The target is a SKP1-like protein from Acereae, and the sequence shown may cover only one domain of it.

Target sequence: MSTSSQKGEQSQSQNQLDLFKVTRIITLESSDGPRFDVTEPIAIQMGTVRSFLEENESSGEAAAAAWITVPLLNVSSSCLVQIIKYCTKNHQFKVKSAPEKDVKDYDSGLLEEWWSNDIIREVLLSANYLDMKDLLELTSKGIAERIQNKSPEFVRNYFGVVNDFTPEEEAKIRQEHSFAFEGIDQD

The site centres on strands near the target's N-terminus and the loop leading into them. The binder is a 123-residue nanobody (VHH), numbered sequentially along the chain rather than by an antibody scheme.

Starting design: EVQLVESGGGLVQPGGSLRLSCAASGFTFSDYHMGWFRQAPGQEREFVALILKSGIDTDYSDSARGRFTISRDNAKNTVYLQMNSLKPEDTGVYFCAARLRPGYFPEENIDYWGQGTQVTVSS

The two are predicted to dock like this:
């Protein structure tokens, strides 16, 4: 890229879009073993995956670059399927410049599904591991909204025993969504 | 014997639509990522669209995005390319492509090619 700056502002925008012209298929390996192939625009939404890919490109091994497998030691296959679903739709919305309402409606549907199937905790933890800030915020807010007005005992059980949140994760949810913890006893 | 047989090409006016099909045999279709390439006279073969083996994840060239839709039916061992809002620049021979391995999807990495079907967009 040492000479790419010759084209000006239009070239910078085209170069960012050109990032997706060279289609690459990335294999993600879940913690329990199943593997999932994704295109690169899906893969790079996961910061941890993007960093892994950047390290492999720097090593310059052509055979390794032809087939990239990224191990995700802390993301189960059931959770990874949901994260890929989220990423695929997010990419489609960006390509189409979808209205914000459509994005929020889709996200709300995912949150309800994840809550009802008792998987929202795993998605939150995986989003944190994968460095996916928007998904982490979505799930944190989703949890906070759904525990609002629950008994103090329910909330303590949710964070401590049933859902296995770390103190740091609980503190983050409490700090960012303090309205949901109104009325929760300290004792 | 592996075969990829394209159909659905033809002559169409600008703004028109065509649907290409590619029937596959001789390999386990559901294990392969599938794509479409095209080649205009005097030009190199270029990528058009990719669909992964799951049938969900897709990618397109800039010229195809928004106008073309790739899909597949693993039960019928067939991949499709719906081409809308066709332009004279879309004229060329369209090739079905199959690739087993992940990695880059350029012409040199394709495991199997079809013989191609002609698409002509002319006013």
């Amino acid at each position: 890229m040492s000479t790419s700056s010759q084209k000006g502002e239009q070239s910078q925008s085209q170069n960012q879009l050109d990032l997706f012209k060279v289609t690459r298929i990335i294999t993600l390996e879940s913690s329990d073993g199943p593997r999932f192939d994704v295109t690169e625009p899906i893969a790079i939404q996961m910061g941890t995956v993007r960093s892994f890919l950047e390290e492999n490109e720097s090593s310059g091994e052509a055979a390794a670059a032809a087939w990239i497998t990224v191990p995700l030691l802390n993301v189960s296959s059931s959770c990874l399927v949901q994260i890929i679903k989220y990423c695929t739709k997010n990419h489609q919305f960006k390509v189409k410049s979808a209205p914000e309402k459509d994005v929020k409606d889709y996200d709300s549907g995912l949150l309800e599904e994840w809550w009802s199937n008792d998987i929202i905790r795993e998605v939150l933890l995986s989003a944190n591991y994968l460095d996916m800030k928007d998904l982490l915020e979505l799930t944190s807010k989703g949890i906070a909204e759904r525990i609002q007005n629950k008994s103090p005992e329910f909330v303590r059980n949710y964070f401590g025993v049933v859902n296995d949140f770390t103190p740091e994760e609980e503190a983050k949810i409490r700090q960012e969504h303090s309205f949901a913890f109104e009325g929760i006893d300290q004792d | 014997e592996v075969q990829l047989v394209e159909s659905g090409g033809g002559l169409v006016q600008p703004g028109g639509s065509l649907r290409l099909s590619c029937a596959a045999s001789g390999f386990t279709f559901s294990d392969y990522h599938m794509g479409w390439f095209r080649q205009a006279p005097g030009q190199e073969r270029e990528f058009v669209a990719l669909i992964l083996k799951s049938g969900i994840d897709t990618d397109y060239s800039d010229s195809a995005r928004g106008r073309f839709t790739i899909s597949r039916d693993n039960a019928k061992n067939t991949v499709y390319l719906q081409m809308n809002s066709l332009k004279p620049e879309d004229t060329g021979v369209y090739f079905c492509a199959a690739r087993l391995r992940p990695g880059y999807f350029p012409e040199e990495n394709i495991d199997y090619w079809g013989q191609g079907t002609q698409v002509t967009v002319s006013s």

Every structure and every effect on binding described here comes from computation, not from experiment.

On the target, loop residues V22, T23 and R24 lead into strand residue I25, while D37, V38 and T39 form a second stretch of strand. The nanobody's CDR3 runs along V22 to I25 and also reaches target A66 and W67. CDR2 covers D37 to T39 and extends to T23 and I25, with further contacts coming from CDR1 and the framework. Each mutant is made from the baseline, meaning the best design so far, and is compared with it. The starting design is the first baseline.

## Mutant 1: P102W

P102W, in CDR3, has a strongly negative predicted effect. The proline rests against target I25 and W67, whereas the tryptophan mutant cannot be placed reliably on the target. The indole may be too large for this space, and the loop also loses the backbone restraint that proline supplies. The baseline keeps P102.

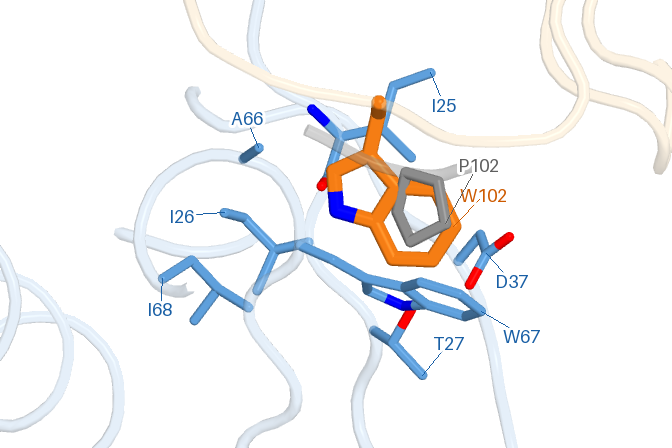
P102W laid onto the baseline pose, with the old side chain in gray, the new one in orange and target residues, including I25, D37 and W67, in blue. In every panel, a dashed line is a polar contact in that particular model; only those that persist from model to model count as bonds in the text.

## Mutant 2: G103D

The predicted effect of G103D is also strongly negative. The backbone of this CDR3 glycine hydrogen-bonds to the backbones of target I25 and A66, and with aspartate no dependable pose emerges. Such a close approach of main chains probably leaves little room for a side chain, especially a charged one. Glycine stays.

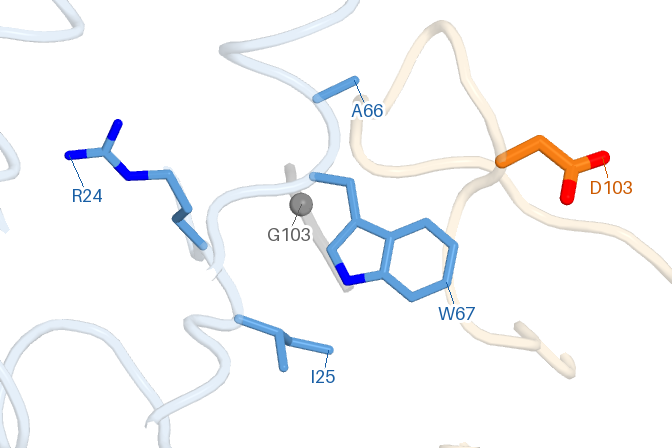
G103D laid onto the baseline pose, beside target R24, I25, A66 and W67.

## Mutant 3: L50W

In CDR2, L50W gives a large negative predicted effect and is dropped. Leucine lies against target T23 and I25, but the mutant's position on the target is uncertain. Tryptophan is hydrophobic too, so the likely problem is fitting a broad, rigid ring where a smaller aliphatic group sits.

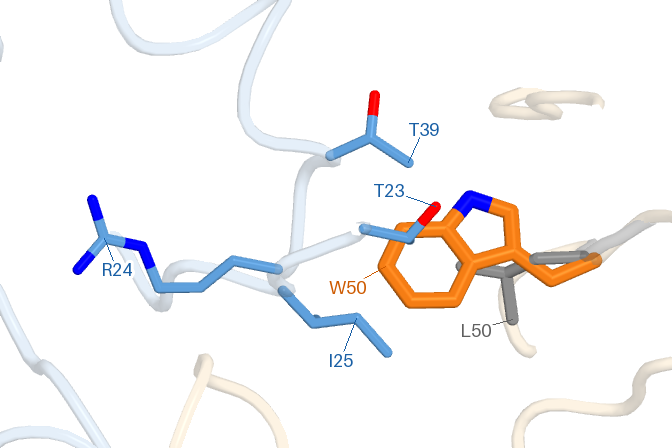
L50W overlaid on the baseline pose, with target T23, R24, I25 and T39.

## Mutant 4: R101I

For R101I, in CDR3, the prediction is strongly negative. The arginine lies against target W67, an aromatic surface that suits a long, positively charged side chain. Short, branched isoleucine may fail to reach it or may alter the loop's shape, though there is no trustworthy pose to distinguish these ideas. R101 is retained.

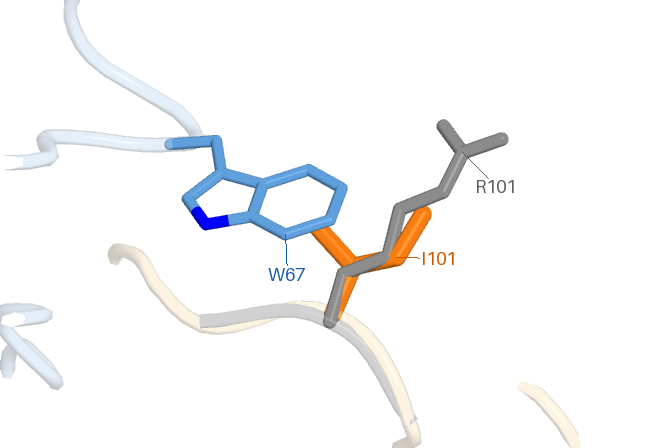
R101I overlaid on the baseline pose, next to target W67.

## Mutant 5: F105Y

F105Y adds only a hydroxyl, yet its predicted effect is strongly negative. This CDR3 phenylalanine sits against target T23 and shares a main-chain hydrogen bond with it. The tyrosine mutant has no well-defined placement, perhaps because the hydroxyl finds neither room nor a polar partner. The baseline is unchanged.

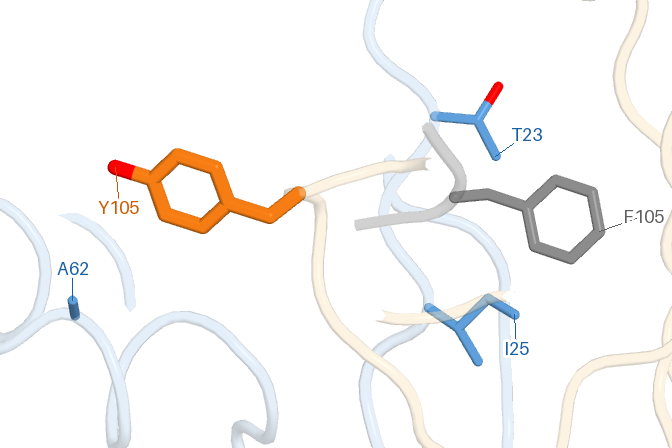
F105Y laid onto the baseline pose, among target T23, I25 and A62.

## Mutant 6: Y104R

Y104R has a negative predicted effect and is not kept. The CDR3 tyrosine contacts target V22 and R24 and hydrogen-bonds to the latter. Arginine still meets R24, but the hydrogen bond and the V22 contact disappear and the pose moves. It also brings a positive charge close to that of R24, so repulsion plausibly adds to the cost.

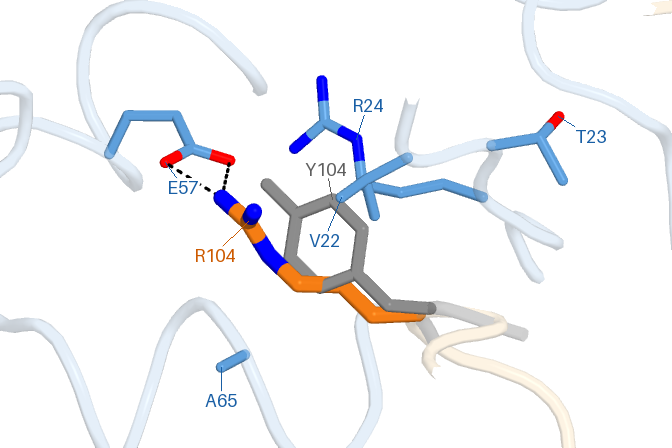
Y104R with target V22, T23, R24, E57 and A65.

## Mutant 7: R99L

R99L is about neutral in the prediction. At this CDR3 position, arginine only grazes target A66 and leucine only grazes I25. As the pose adjusts, binder P102 gains contact with target D37, while binder D57 and F105 lose their packing against target V38 and T23, respectively. These changes may roughly cancel, and the baseline keeps R99.

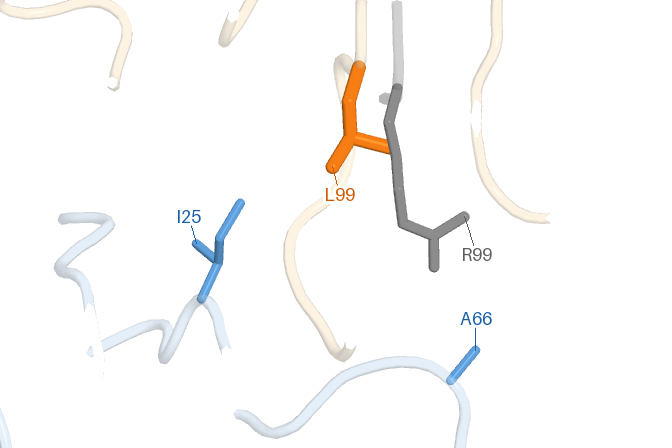
R99L near target I25 and A66.

## Mutant 8: L50I

With L50I, the predicted effect is neutral. Leucine contacts both T23 and I25 of the target, while isoleucine, in a shifted pose, retains only I25. A branched hydrophobic side chain of the same size seems acceptable here, but it offers no advantage and is not carried forward.

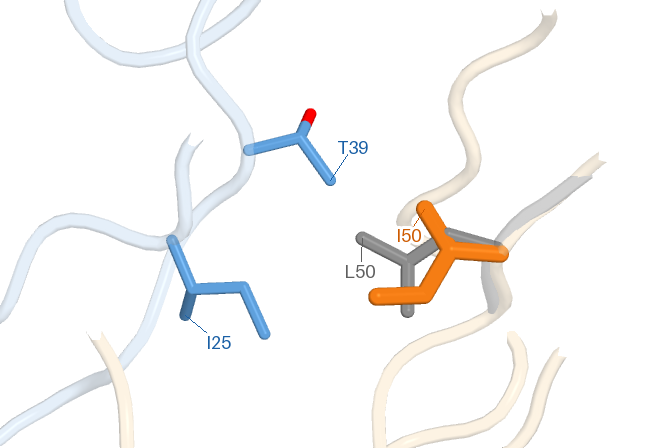
L50I with target I25 and T39, the baseline binder laid onto the new pose.

## Mutant 9: R99Y

The predicted effect of R99Y is negative, so arginine stays. Its glancing contact with target A66 hardly explains this, and the tyrosine mutant cannot be positioned with confidence. Since leucine is tolerated, loss of charge is an unlikely cause; the bulky ring may instead disturb the shape of CDR3.

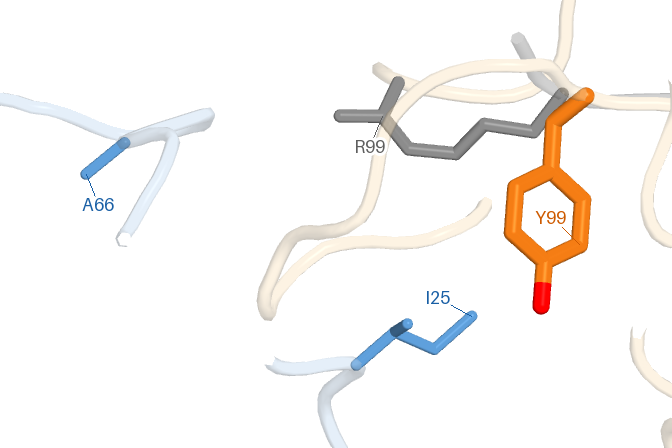
R99Y beside target I25 and A66.

## Mutant 10: D59E

D59E, in CDR2, leaves predicted binding essentially unchanged. Aspartate hydrogen-bonds to target T23 and touches T39, whereas the longer glutamate gives these up for a hydrogen bond to target H91. The new polar interaction appears to compensate for the old ones without bettering them. The baseline retains D59.

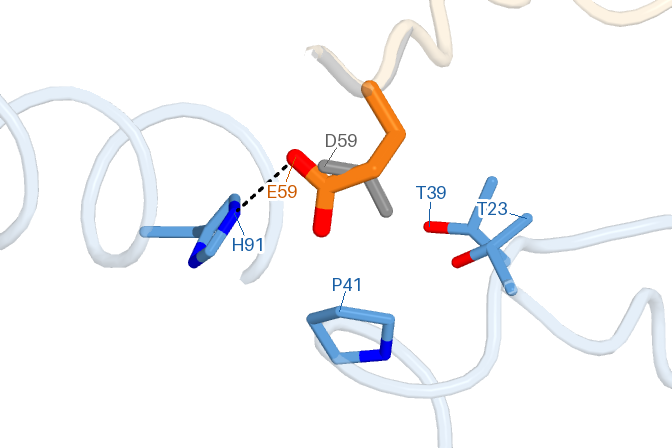
D59E with target T23, T39, P41 and H91, the baseline binder laid onto the new pose.

## Mutant 11: P102L

A large negative predicted effect follows from P102L. Proline's fit against target I25 and W67 gives way to an uncertain pose. Leucine is much smaller than tryptophan and still fares badly, which suggests that proline's compact ring or its hold on the backbone matters. The mutation is discarded.

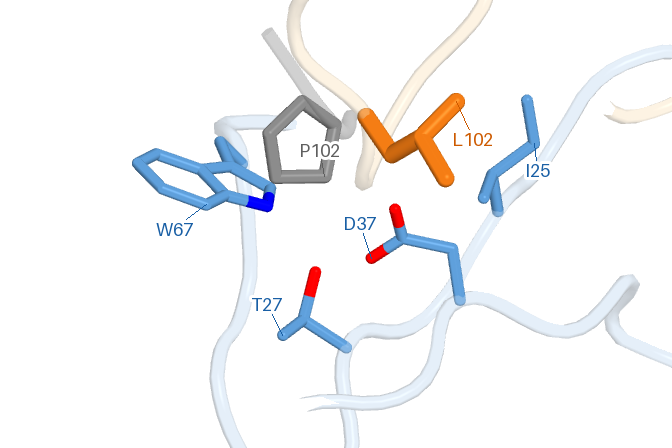
P102L among target I25, T27, D37 and W67.

## Mutant 12: I56Y

I56Y has a neutral predicted effect. This CDR2 isoleucine just brushes T88 on a target helix, and tyrosine makes similarly faint contact with T88 and Q92. The position seems to lie at the rim of the interface, where extra bulk is accommodated but adds little. I56 remains.

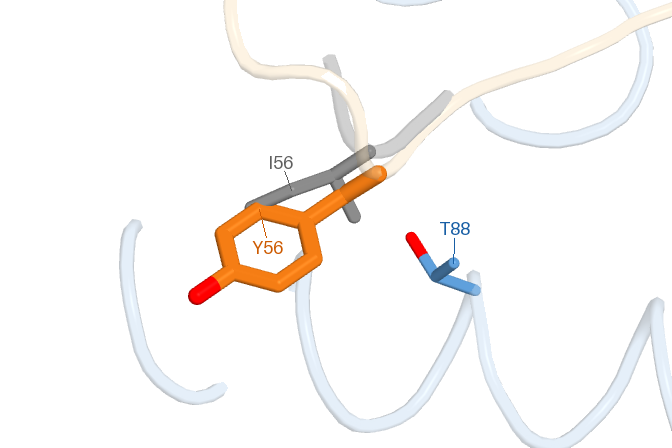
I56Y next to target T88.

## Mutant 13: L50M

For L50M, the predicted effect is strongly negative. Leucine sits against target T23 and I25, while methionine yields no reliable arrangement of the complex. Methionine is similar in size but unbranched and more flexible. Taken with the isoleucine and tryptophan results, this points to a need for a compact, branched shape. Leucine is kept.

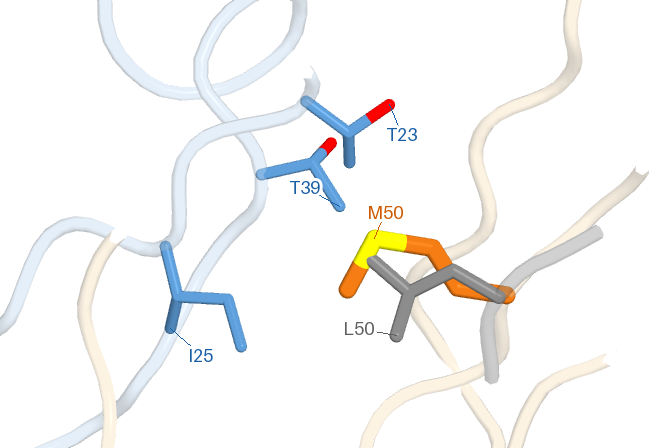
L50M with target T23, I25 and T39.

## Mutant 14: P102M

P102M comes out strongly negative in the prediction and is set aside. Methionine could in principle mould itself to target I25 and W67, where proline sits, yet the mutant's placement is unresolved. With aromatic, branched and flexible replacements all faring poorly, hydrophobicity alone seems unable to substitute for proline's geometry.

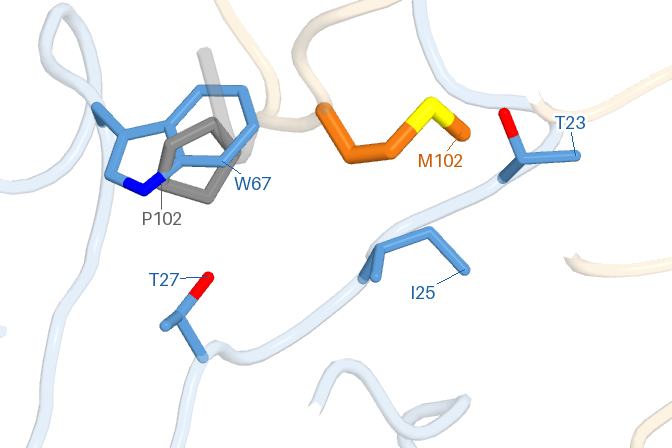
P102M among target T23, I25, T27 and W67.

## Mutant 15: D57I

D57I, in CDR2, has a positive predicted effect and becomes the baseline. Aspartate lies against target V38 and T39 and hydrogen-bonds to both the backbone and the side chain of T39. Isoleucine cannot make those bonds, but it keeps contact with both residues as the pose shifts. A nonpolar side chain probably suits the surface around V38 better, and the aspartate's hydrogen bonds may not repay the cost of stripping water from its charge.

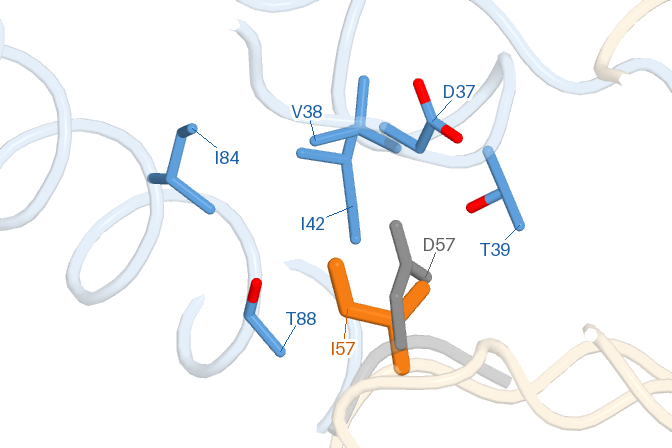
D57I with target D37, V38, T39, I42, I84 and T88.

## Mutant 16: I57H

Against the new baseline, I57H has a strongly negative predicted effect. Isoleucine covers target V38 and T39, whereas the histidine mutant has no convincing pose. A flat, polar ring presumably matches this patch poorly, in keeping with a preference for an aliphatic group. I57 is carried forward.

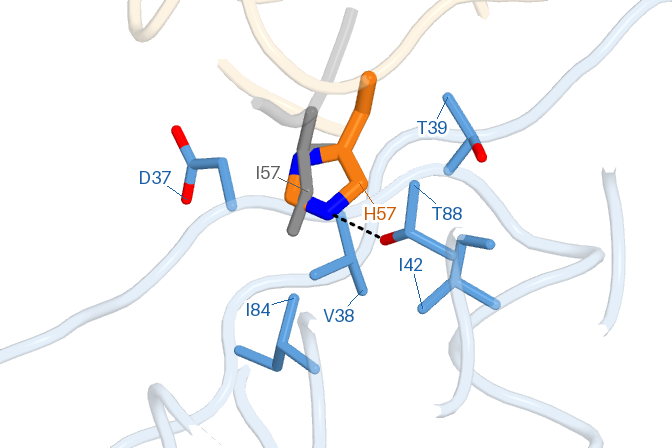
I57H beside target V38, T39, I42 and their neighbours.

## Mutant 17: P106I

The predicted effect of P106I is strongly positive, and the mutation joins D57I in the baseline. This CDR3 proline has no consistent contact with the target, while isoleucine reaches V22 in the target loop. The added hydrophobic contact is a plausible source of the gain, although freeing the backbone from proline may contribute as well.

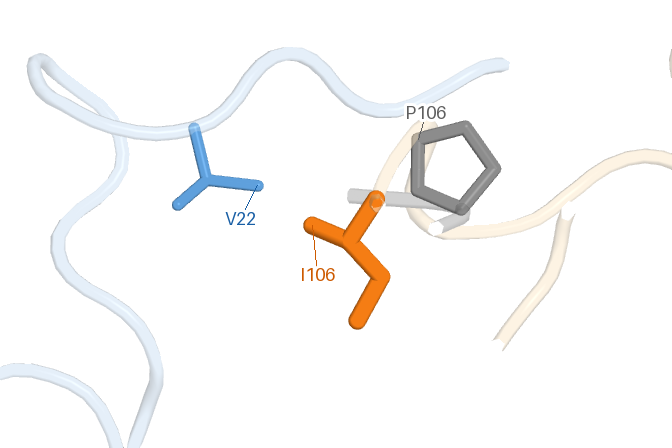
P106I at target V22, with the previous binder laid onto the new pose.

## The resulting design

The best design overall is D57I/P106I. Its predicted binding is far better than that of the starting design, and its interface is modelled with moderate confidence.

Final sequence: EVQLVESGGGLVQPGGSLRLSCAASGFTFSDYHMGWFRQAPGQEREFVALILKSGIITDYSDSARGRFTISRDNAKNTVYLQMNSLKPEDTGVYFCAARLRPGYFIEENIDYWGQGTQVTVSS

In this model, binder I57 also reaches I42 on a target helix, and binder K53 forms a salt bridge with target D37. Some starting contacts are absent, including those of CDR3 with target A66 and W67 and the hydrogen bond from binder Y104 to target R24.

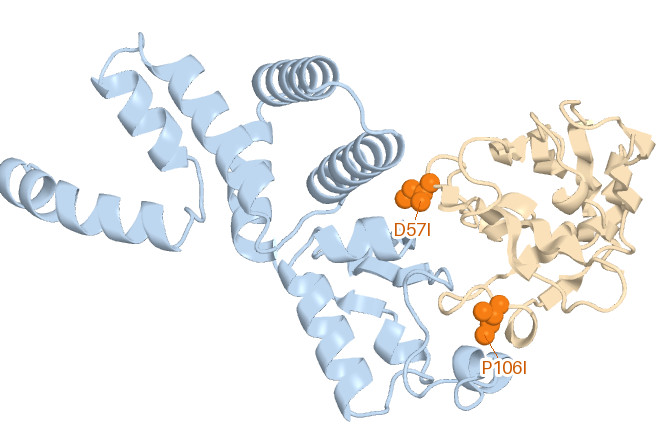
The whole final complex, with the target in pale blue, the binder in pale orange and the side chains changed by D57I/P106I as orange spheres.

## What the target wants from a binder

The predictions favor a CDR3 that pairs its backbone with target T23 and I25 while covering the surrounding side chains. That calls for proline at binder position 102, glycine at 103, tyrosine at 104 and phenylalanine at 105. Arginine is preferred to isoleucine at 101, even though its contact with target W67 does not persist. Isoleucine is favored at 106, against target V22, and at 57, against target V38, T39 and I42. Position 50 suits a compact, branched hydrophobic residue, either leucine or isoleucine. Binder H33, F47, L52, K53 and R65 also contact the target, but their preferences are untested.

The predictions argue against replacing P102 with larger hydrophobic residues, putting aspartate at 103, adding a hydroxyl at 105 or placing a positive charge at 104, opposite target R24. They also disfavor tryptophan or methionine at 50, histidine or aspartate at 57, and tyrosine at 99. I56Y, D59E and R99L are each tolerated without benefit. The predicted gains come from branched nonpolar side chains placed on the hydrophobic patches around target V22 and V38, with the central backbone pairing left intact.